Scientist: The target is a type II toxin-antitoxin system RelE/ParE family toxin from unclassified Chloroflexota, possibly one domain of it: MYEINLSKKVEKELKNLRRSQPKHASQVKEKIDSLAYNPRSQDSKKVITRPEYLRVDSGEYRIFYKVFDNRKEIEIYRVDPRKDAFRW

The starting nanobody, numbered sequentially, is: QVQLQESGGGSVQPGGSLTLSCAASGYTLSDSSAGWFRQAPGKENEGVAAIFVGSGTTTYADSVKGRFTISRDNAKDTVYLRMNSLKPEDTAIYYCASWTFNWEALKPIKYWGQGTQVTVSS

This is the structural model for those sequences.
Amino acid sequence: MYEINLSKKVEKELKNLRRSQPKHASQVKEKIDSLAYNPRSQDSKKVITRPEYLRVDSGEYRIFYKVFDNRKEIEIYRVDPRKDAFRW
Amino acid sequence: QVQLQESGGGSVQPGGSLTLSCAASGYTLSDSSAGWFRQAPGKENEGVAAIFVGSGTTTYADSVKGRFTISRDNAKDTVYLRMNSLKPEDTAIYYCASWTFNWEALKPIKYWGQGTQVTVSS
């Protein structure tokens, strides 16, 4: 099972999301739980402009992450609304 | 105090069946994801089956699809792994695990059982 590490930016964003939109925050955390079990689900895709990153959707949000298989870690770098994720 | 206890392991001939149980105490199992992992001698720990919190979606390793079934009884705080058509390659220590995202830690918090041996030999 993979260890989940959040960037400091994502930590702040998730805390803010929990306060402002708790249902969306719940969906995001459930997706994070599933990533810890399987980091490469069928809905995971490489990020075109940064192919070392993967992306997966959780409802109205997109999660950007990188997998380190040798140490069984996932680093989550962004969690953005899907409508805004294009500018990355 | 959170505890997970596996039971139901043992020896069986190829083609046989076993059902593993994992009883949870000290928390409510329905609020967490749960799954089974196994480790064969000289091999890395691998995920076998999981049932996720919220959606209740199940997933299986390719090597066990169609033969193994994960299920949950929330009234008993117990998760099961029904194993049919067992093969020698299924021989391993089977571990129950439970995990859920914790808002204070900002990551999934994991609990593990002690393991139960399953041996499939002729």

Colleague: All structures and binding effects here are computed predictions, not measurements.

Scientist: The first trial is A50F+K110R. In CDR2, Ala50 rests against the target's Tyr37, while CDR3's Lys110 touches its Met1 and forms a salt bridge with Glu3.

Colleague: The pair is predicted to be very harmful, leaving no reliable binding mode. Phenylalanine may crowd Tyr37.

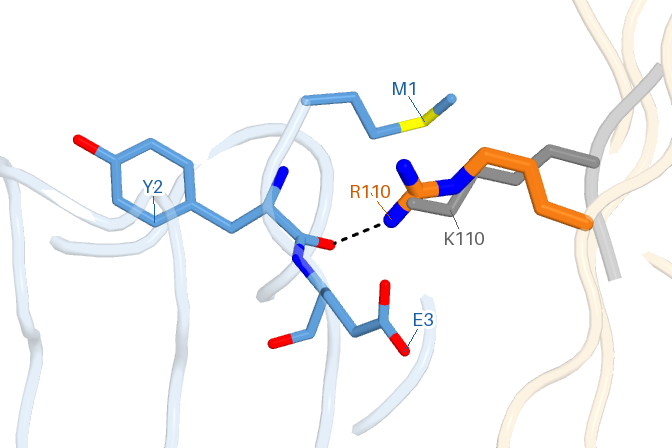
K110R near target Met1 and Glu3, with the old side chain gray, the new orange and target residues blue. Each close-up shows one of several predicted models, with close polar atoms joined by dashes; the text goes by what most predictions agree on, which may be fewer bonds.

Scientist: What about F52Y+G54A in CDR2? Phe52 contacts the target's Ser34 and Tyr37, and Gly54 grazes its Glu30.

Colleague: They are predicted to destabilize the complex severely, and its arrangement becomes uncertain. The added hydroxyl or methyl may not fit.

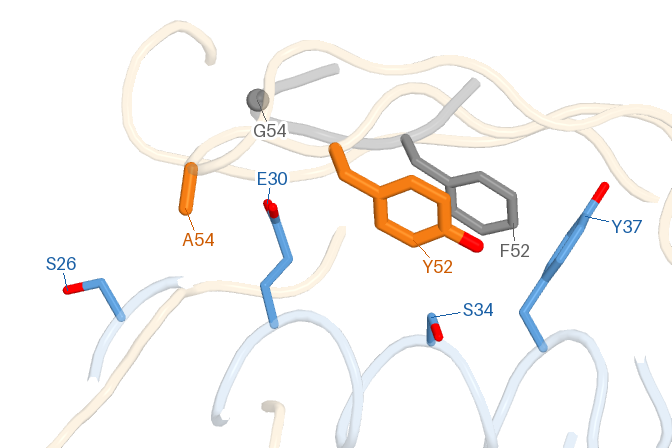
F52Y+G54A beside target Glu30, Ser34 and Tyr37.

Scientist: Next is W103L+P108F in CDR3. Trp103 lies against target Leu14, Arg18, Ala25 and Lys29, and Pro108 against Ile4 and Ile32.

Colleague: This is predicted to be helpful and becomes the baseline. Leu103 keeps Ala25 and Lys29 and hydrogen-bonds to Arg18 through its backbone, while Phe108 covers Met1, Glu3, Ile4 and Ala36. New hydrogen bonds from binder Ser33, Ala49 and Thr100 suggest a better overall fit.

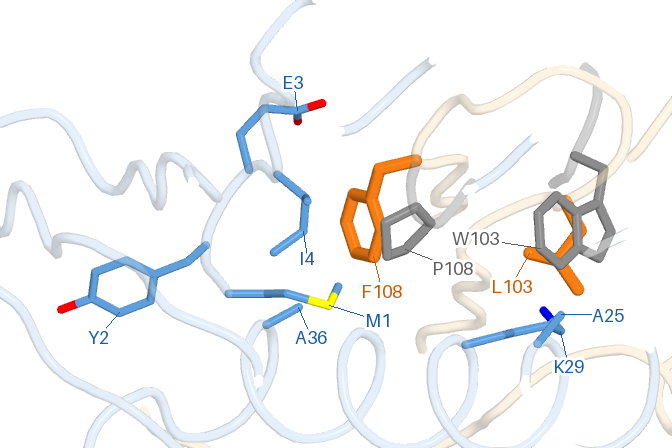
W103L+P108F with target Ile4, Ala25, Lys29 and Ala36.

Scientist: And V53I+S55G? Val53 skims the target's Lys29, Glu30 and Asp33, and Ser55 hydrogen-bonds to Glu30.

Colleague: The prediction is harmless but no better, so the baseline stays. Ile53 packs against Glu30, perhaps offsetting the bonds Gly55 loses.

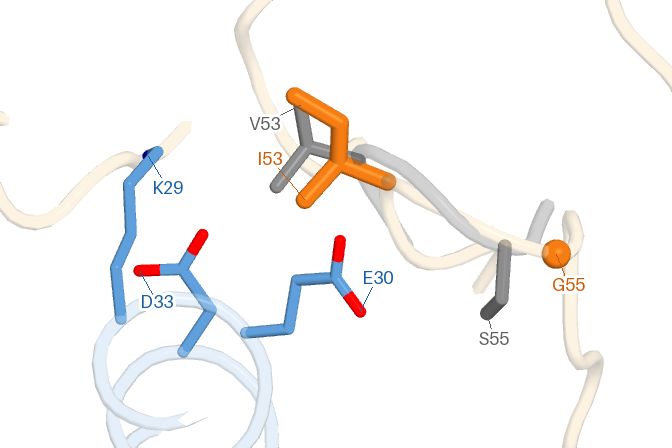
V53I+S55G around target Glu30.

Scientist: Take A50W+V53N+W99R+L103Y. Besides the contacts already described, CDR3's Trp99 touches target Met1, Asp33 and Tyr37 and bonds to Asp33's backbone.

Colleague: A large destabilization is predicted, with no dependable placement. Burying a charge in place of Trp99 could be costly, as could bulk at 50.

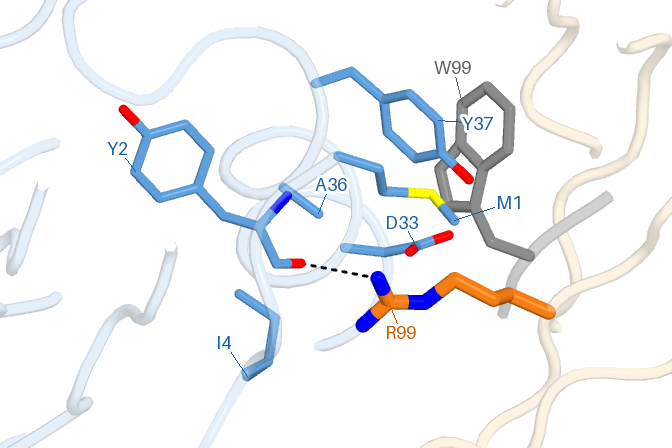
W99R among target Met1, Asp33 and Tyr37.

Scientist: How about S33G+F101Q? CDR1's Ser33 bonds to the target's Asp33. CDR3's Phe101 sits against target Leu6, Leu14 and Ile32, its backbone bonding to Lys29 and Asp33.

Colleague: That is predicted to be very harmful, and no convincing complex emerges. Polar glutamine probably suits that hydrophobic patch poorly.

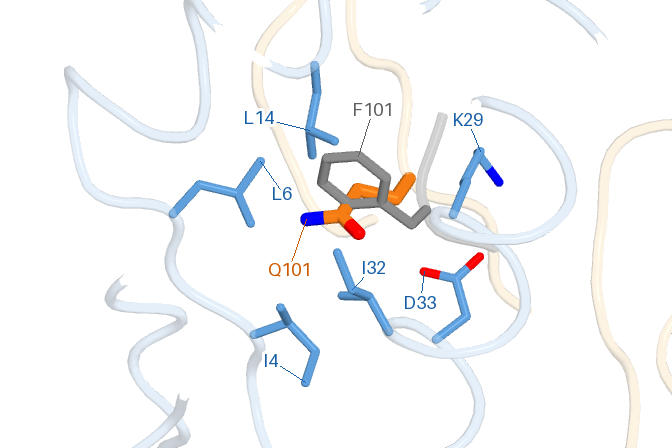
F101Q near target Leu6, Leu14 and Ile32.

Scientist: Consider D31H+F101W+N102W+F108L. Asp31 brushes target Lys29, Asn102 has no lasting contact, and the phenylalanines cover the patches around Ile32 and Ile4.

Colleague: These are predicted to destabilize the complex greatly. His31 and Trp102 hold nothing, and Leu108 keeps only Met1 and Ala36. Trp101 reaches Ile4 but loses Leu14 and the Lys29 bond. Binder Leu103 also shifts, so the larger ring may displace the loop.

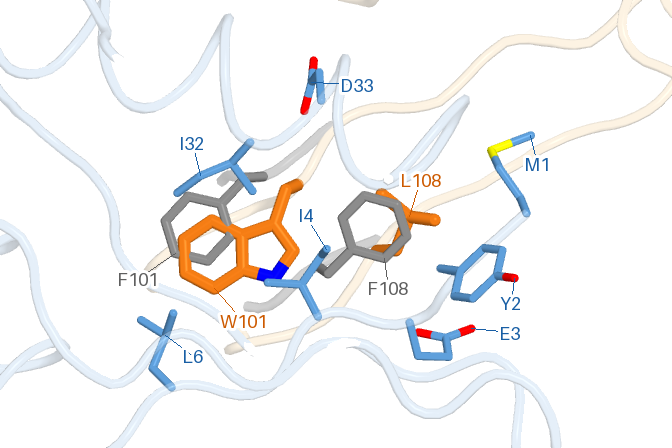
F101W+F108L by target Ile4, Leu6 and Ile32.

Scientist: Then D31Y+V53Y+F101N+K110R? That replaces two light contacts near target Lys29, the ring against Ile32 and the lysine paired with Glu3.

Colleague: The set is predicted to be severely harmful, without a trustworthy pose. A polar residue at 101 is again a suspect, though only one of four.

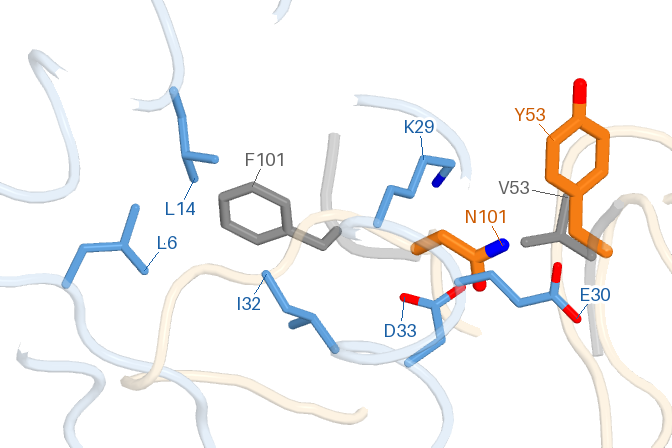
F101N+V53Y laid onto the earlier design's pose, near target Glu30 and Ile32.

Scientist: What of T100V+L103I? Thr100 hydrogen-bonds to target Lys29, which Leu103 also touches, along with Ala25.

Colleague: They are predicted to be harmful. Valine lacks the hydroxyl for that bond, and Ile103 trades Ala25 for packing on Arg18. Bonds from binder Ser33 to Asp33 and Phe101 to Lys29 also vanish, suggesting a loosened polar network.

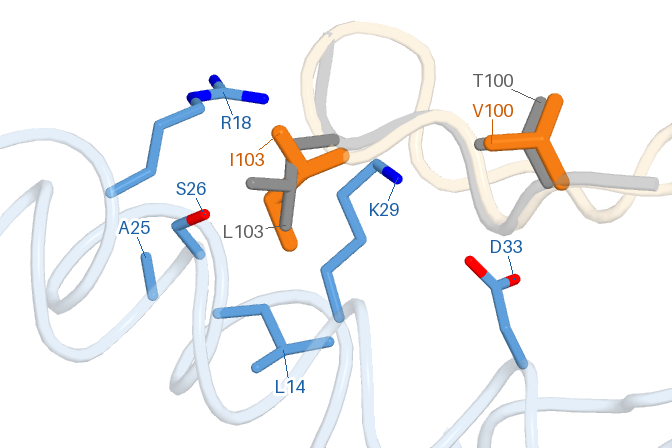
T100V+L103I near target Arg18, Ala25 and Lys29.

Scientist: Now E104W+L106P in CDR3. Glu104's backbone bonds to target Arg18, and Leu106 lies along helical Glu11, Leu14 and Lys15.

Colleague: Strong destabilization is predicted. Trp104 rests on Arg18 without the bond, and Pro106 exchanges Leu14 for Leu6. Proline's rigidity may distort the loop.

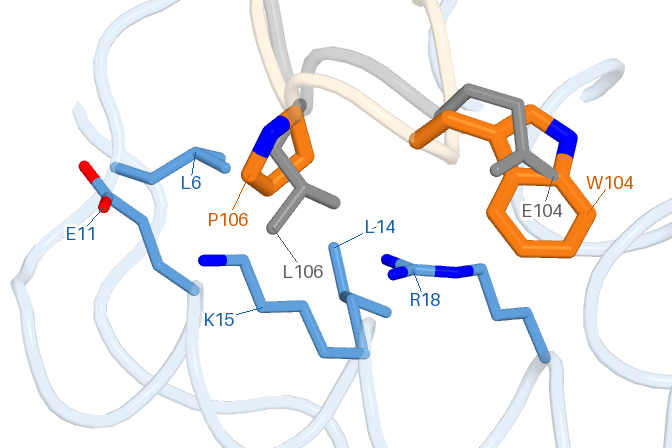
E104W+L106P along target Glu11, Leu14 and Arg18.

Scientist: And F52L+L106Y? Phe52 currently touches target Asp33, Ser34 and Tyr37, while Leu106 has those same helix contacts.

Colleague: The combination is predicted to be harmful. Leu52 swaps Tyr37 for Glu30. Tyr106 keeps the helix contacts and bonds to Arg18, while binder Glu104 switches from a backbone bond to a salt bridge with it. These contacts don't clearly explain the loss.

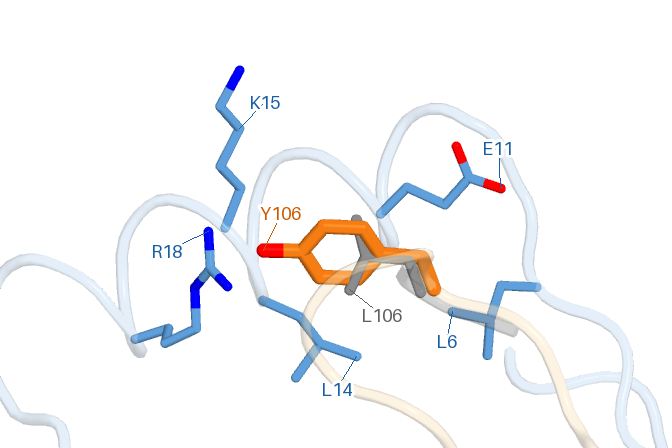
L106Y beside target Leu14, Lys15 and Arg18.

Scientist: Suppose we take S33Y+T59I+W99V+L103Q. Ser33 and Trp99 hold target Asp33, Trp99 and CDR2's Thr59 touch Tyr37, and Leu103 meets Ala25.

Colleague: That is predicted to be very harmful, with no credible docking. Valine would probably leave much of the tryptophan's space empty, though the other mutations may contribute.

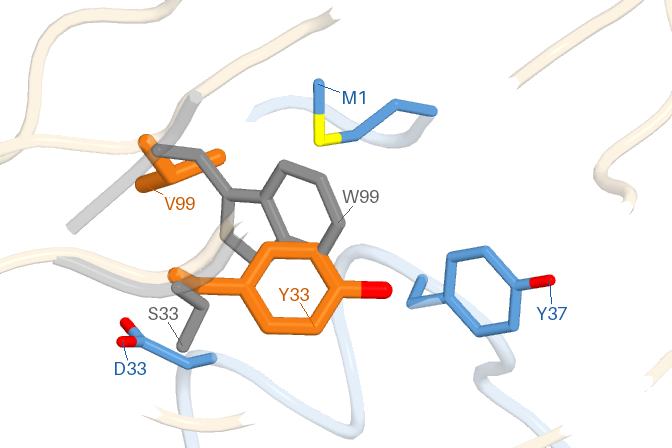
S33Y+W99V laid onto the earlier design's pose, near target Met1, Asp33 and Tyr37.

Scientist: How does F52L+K110R fare, changing the ring on target Tyr37 and the salt bridge partner of Glu3?

Colleague: It is predicted to be harmless, and the baseline stands. Leu52 again moves toward Glu30. Arg110 keeps the salt bridge and bonds to Met1's backbone. That tolerance points to A50F and L106Y as the likelier culprits in the earlier pairs.

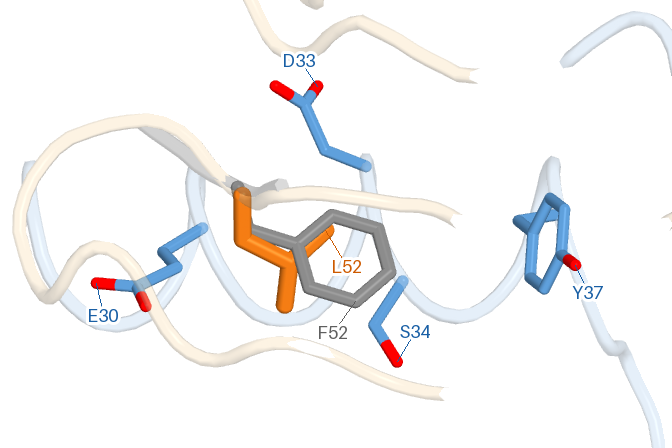
F52L near target Glu30, Ser34 and Tyr37.

Scientist: And F108T+K110R? Both old residues touch target Met1 and Glu3, and Phe108 also reaches Ile4 and Ala36.

Colleague: Essentially no change is predicted, so neither is kept. Thr108 only grazes Ile4, and Arg110 trades the salt bridge for a bond to Tyr2's backbone. The ring seems dispensable, perhaps because binder Val53, Glu104 and Leu106 gain packing.

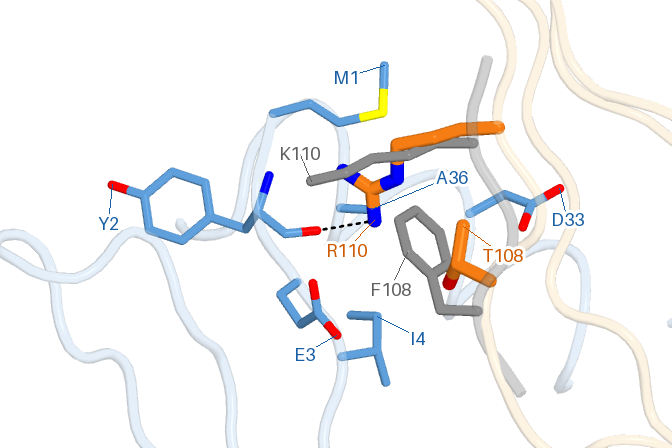
F108T+K110R by target Tyr2, Glu3 and Ile4.

Scientist: Next comes F101H+L103Q. Phe101 covers target Leu6, Leu14 and Ile32, and Leu103 covers Ala25 and Lys29.

Colleague: They are predicted to destabilize the complex substantially. His101 bonds to Glu11 and Gln103 to Arg18, but of that packing only Leu6 remains, and binder Leu106 loses Leu14 and Lys15. Hydrogen bonds seem a poor substitute for nonpolar burial here.

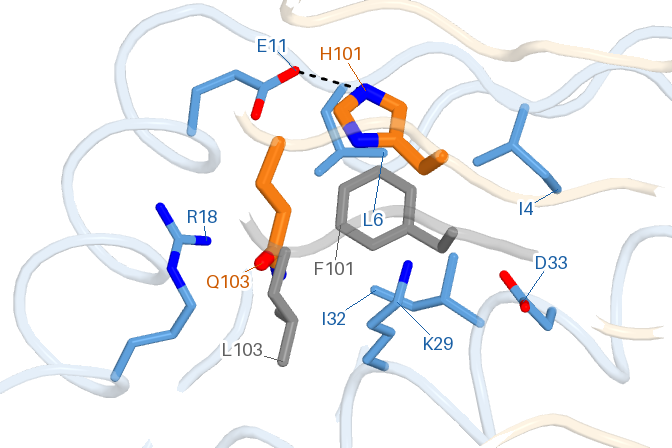
F101H+L103Q near target Glu11, Arg18 and Ile32.

Scientist: What about F101L+N102R+L103Q+L106N? Asn102 is free of the target, while the others cover the stretch from its Leu6 to Ile32.

Colleague: Considerable harm is predicted. Leu101 keeps Leu6, Ile32 and both backbone bonds, and Arg102 finds no partner. Gln103 loses Ala25, while Asn106 gives up Leu14 and Lys15 despite bonding to Glu11 and Arg18. Making both leucines polar may be the cost.

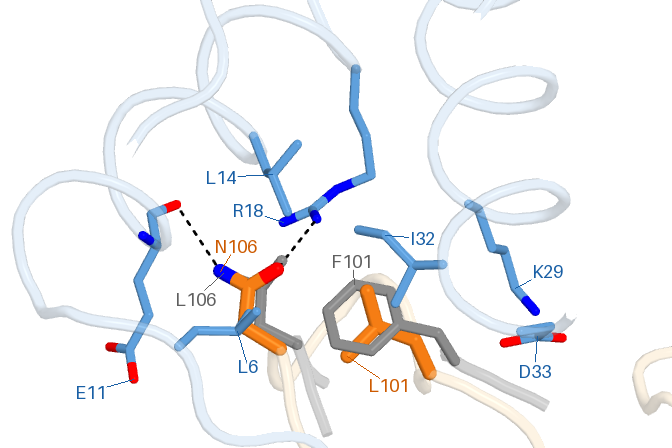
F101L+L106N near target Leu6, Glu11 and Ile32.

Scientist: Then A105T+K110N? CDR3's Ala105 makes no stable contact, and Lys110 still meets target Met1 and Glu3.

Colleague: This is predicted to stabilize the complex and becomes the baseline. Thr105 stays clear of the target, and Asn110 keeps Met1 while hydrogen-bonding to Glu3. A positive charge appears unnecessary, but the contacts leave the gain unexplained.

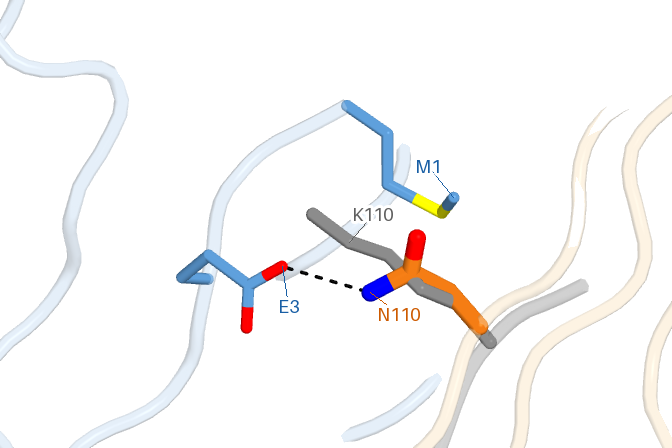
K110N with target Met1 and Glu3.

Scientist: And T28S+S32G+S33A+F101L? In CDR1, Thr28 and Ser32 lack steady contacts and Ser33 bonds to target Asp33. Phe101 touches Leu6, Leu14, Lys29 and Ile32.

Colleague: These are predicted to be helpful and are kept. Ser28 and Ala33 hold nothing, Gly32 skims Lys29 and Asp33, and Leu101 retains Leu6, Ile32 and its backbone bonds. Binder Phe52 leaves Tyr37 and, with Gly54, engages Glu30, while Phe108 loses Met1. Smaller side chains may let the loops settle, but no single mutation can take credit.

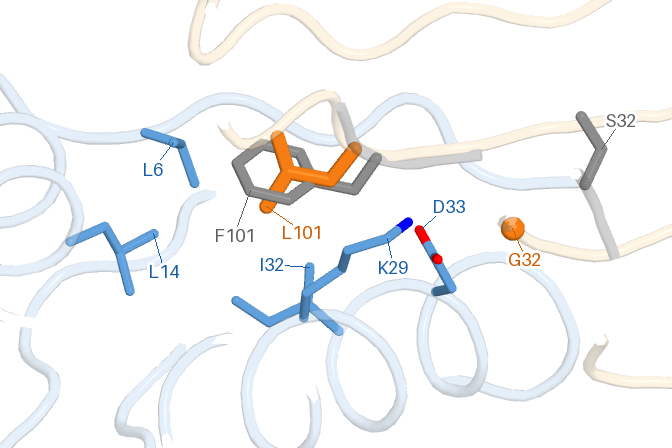
F101L+S32G near target Leu6, Lys29, Ile32 and Asp33.

Scientist: Which design is best overall?

Colleague: This one, predicted to bind far better than the start, with a confidently modelled interface: QVQLQESGGGSVQPGGSLTLSCAASGYSLSDGAAGWFRQAPGKENEGVAAIFVGSGTTTYADSVKGRFTISRDNAKDTVYLRMNSLKPEDTAIYYCASWTLNLETLKFINYWGQGTQVTVSS

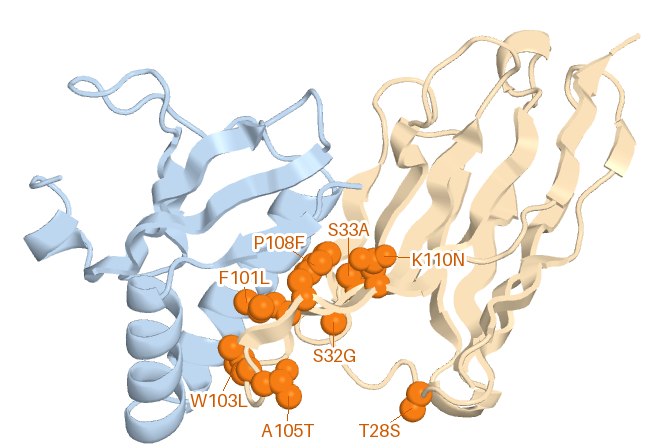
The final complex, with the target pale blue, the binder pale orange and side chains differing from the start as orange spheres.

Scientist: So what does this target want from a binder?

Colleague: The predictions favor a hydrophobic CDR3: Trp99 against the target's Met1, Asp33 and Tyr37, leucine or phenylalanine at 101 against Leu6 and Ile32, Leu103 on Ala25 and Lys29, and Leu106 along Glu11 and Lys15. Hydrogen bonds from binder Thr100 and the backbone at 101 and 103 hold Lys29, Asp33 and Arg18. Framework Phe37, a small Ala50 and Thr59 surround the target's Tyr37, while CDR2 engages Glu30. Binder positions 108 and 110 are more forgiving, with phenylalanine and asparagine in the best design.

The predictions disfavor bulk at 50, replacing Trp99, polar residues at 101, 103 or 106, and proline or tyrosine at 106. Since mutations always came in groups, each of these preferences remains an inference.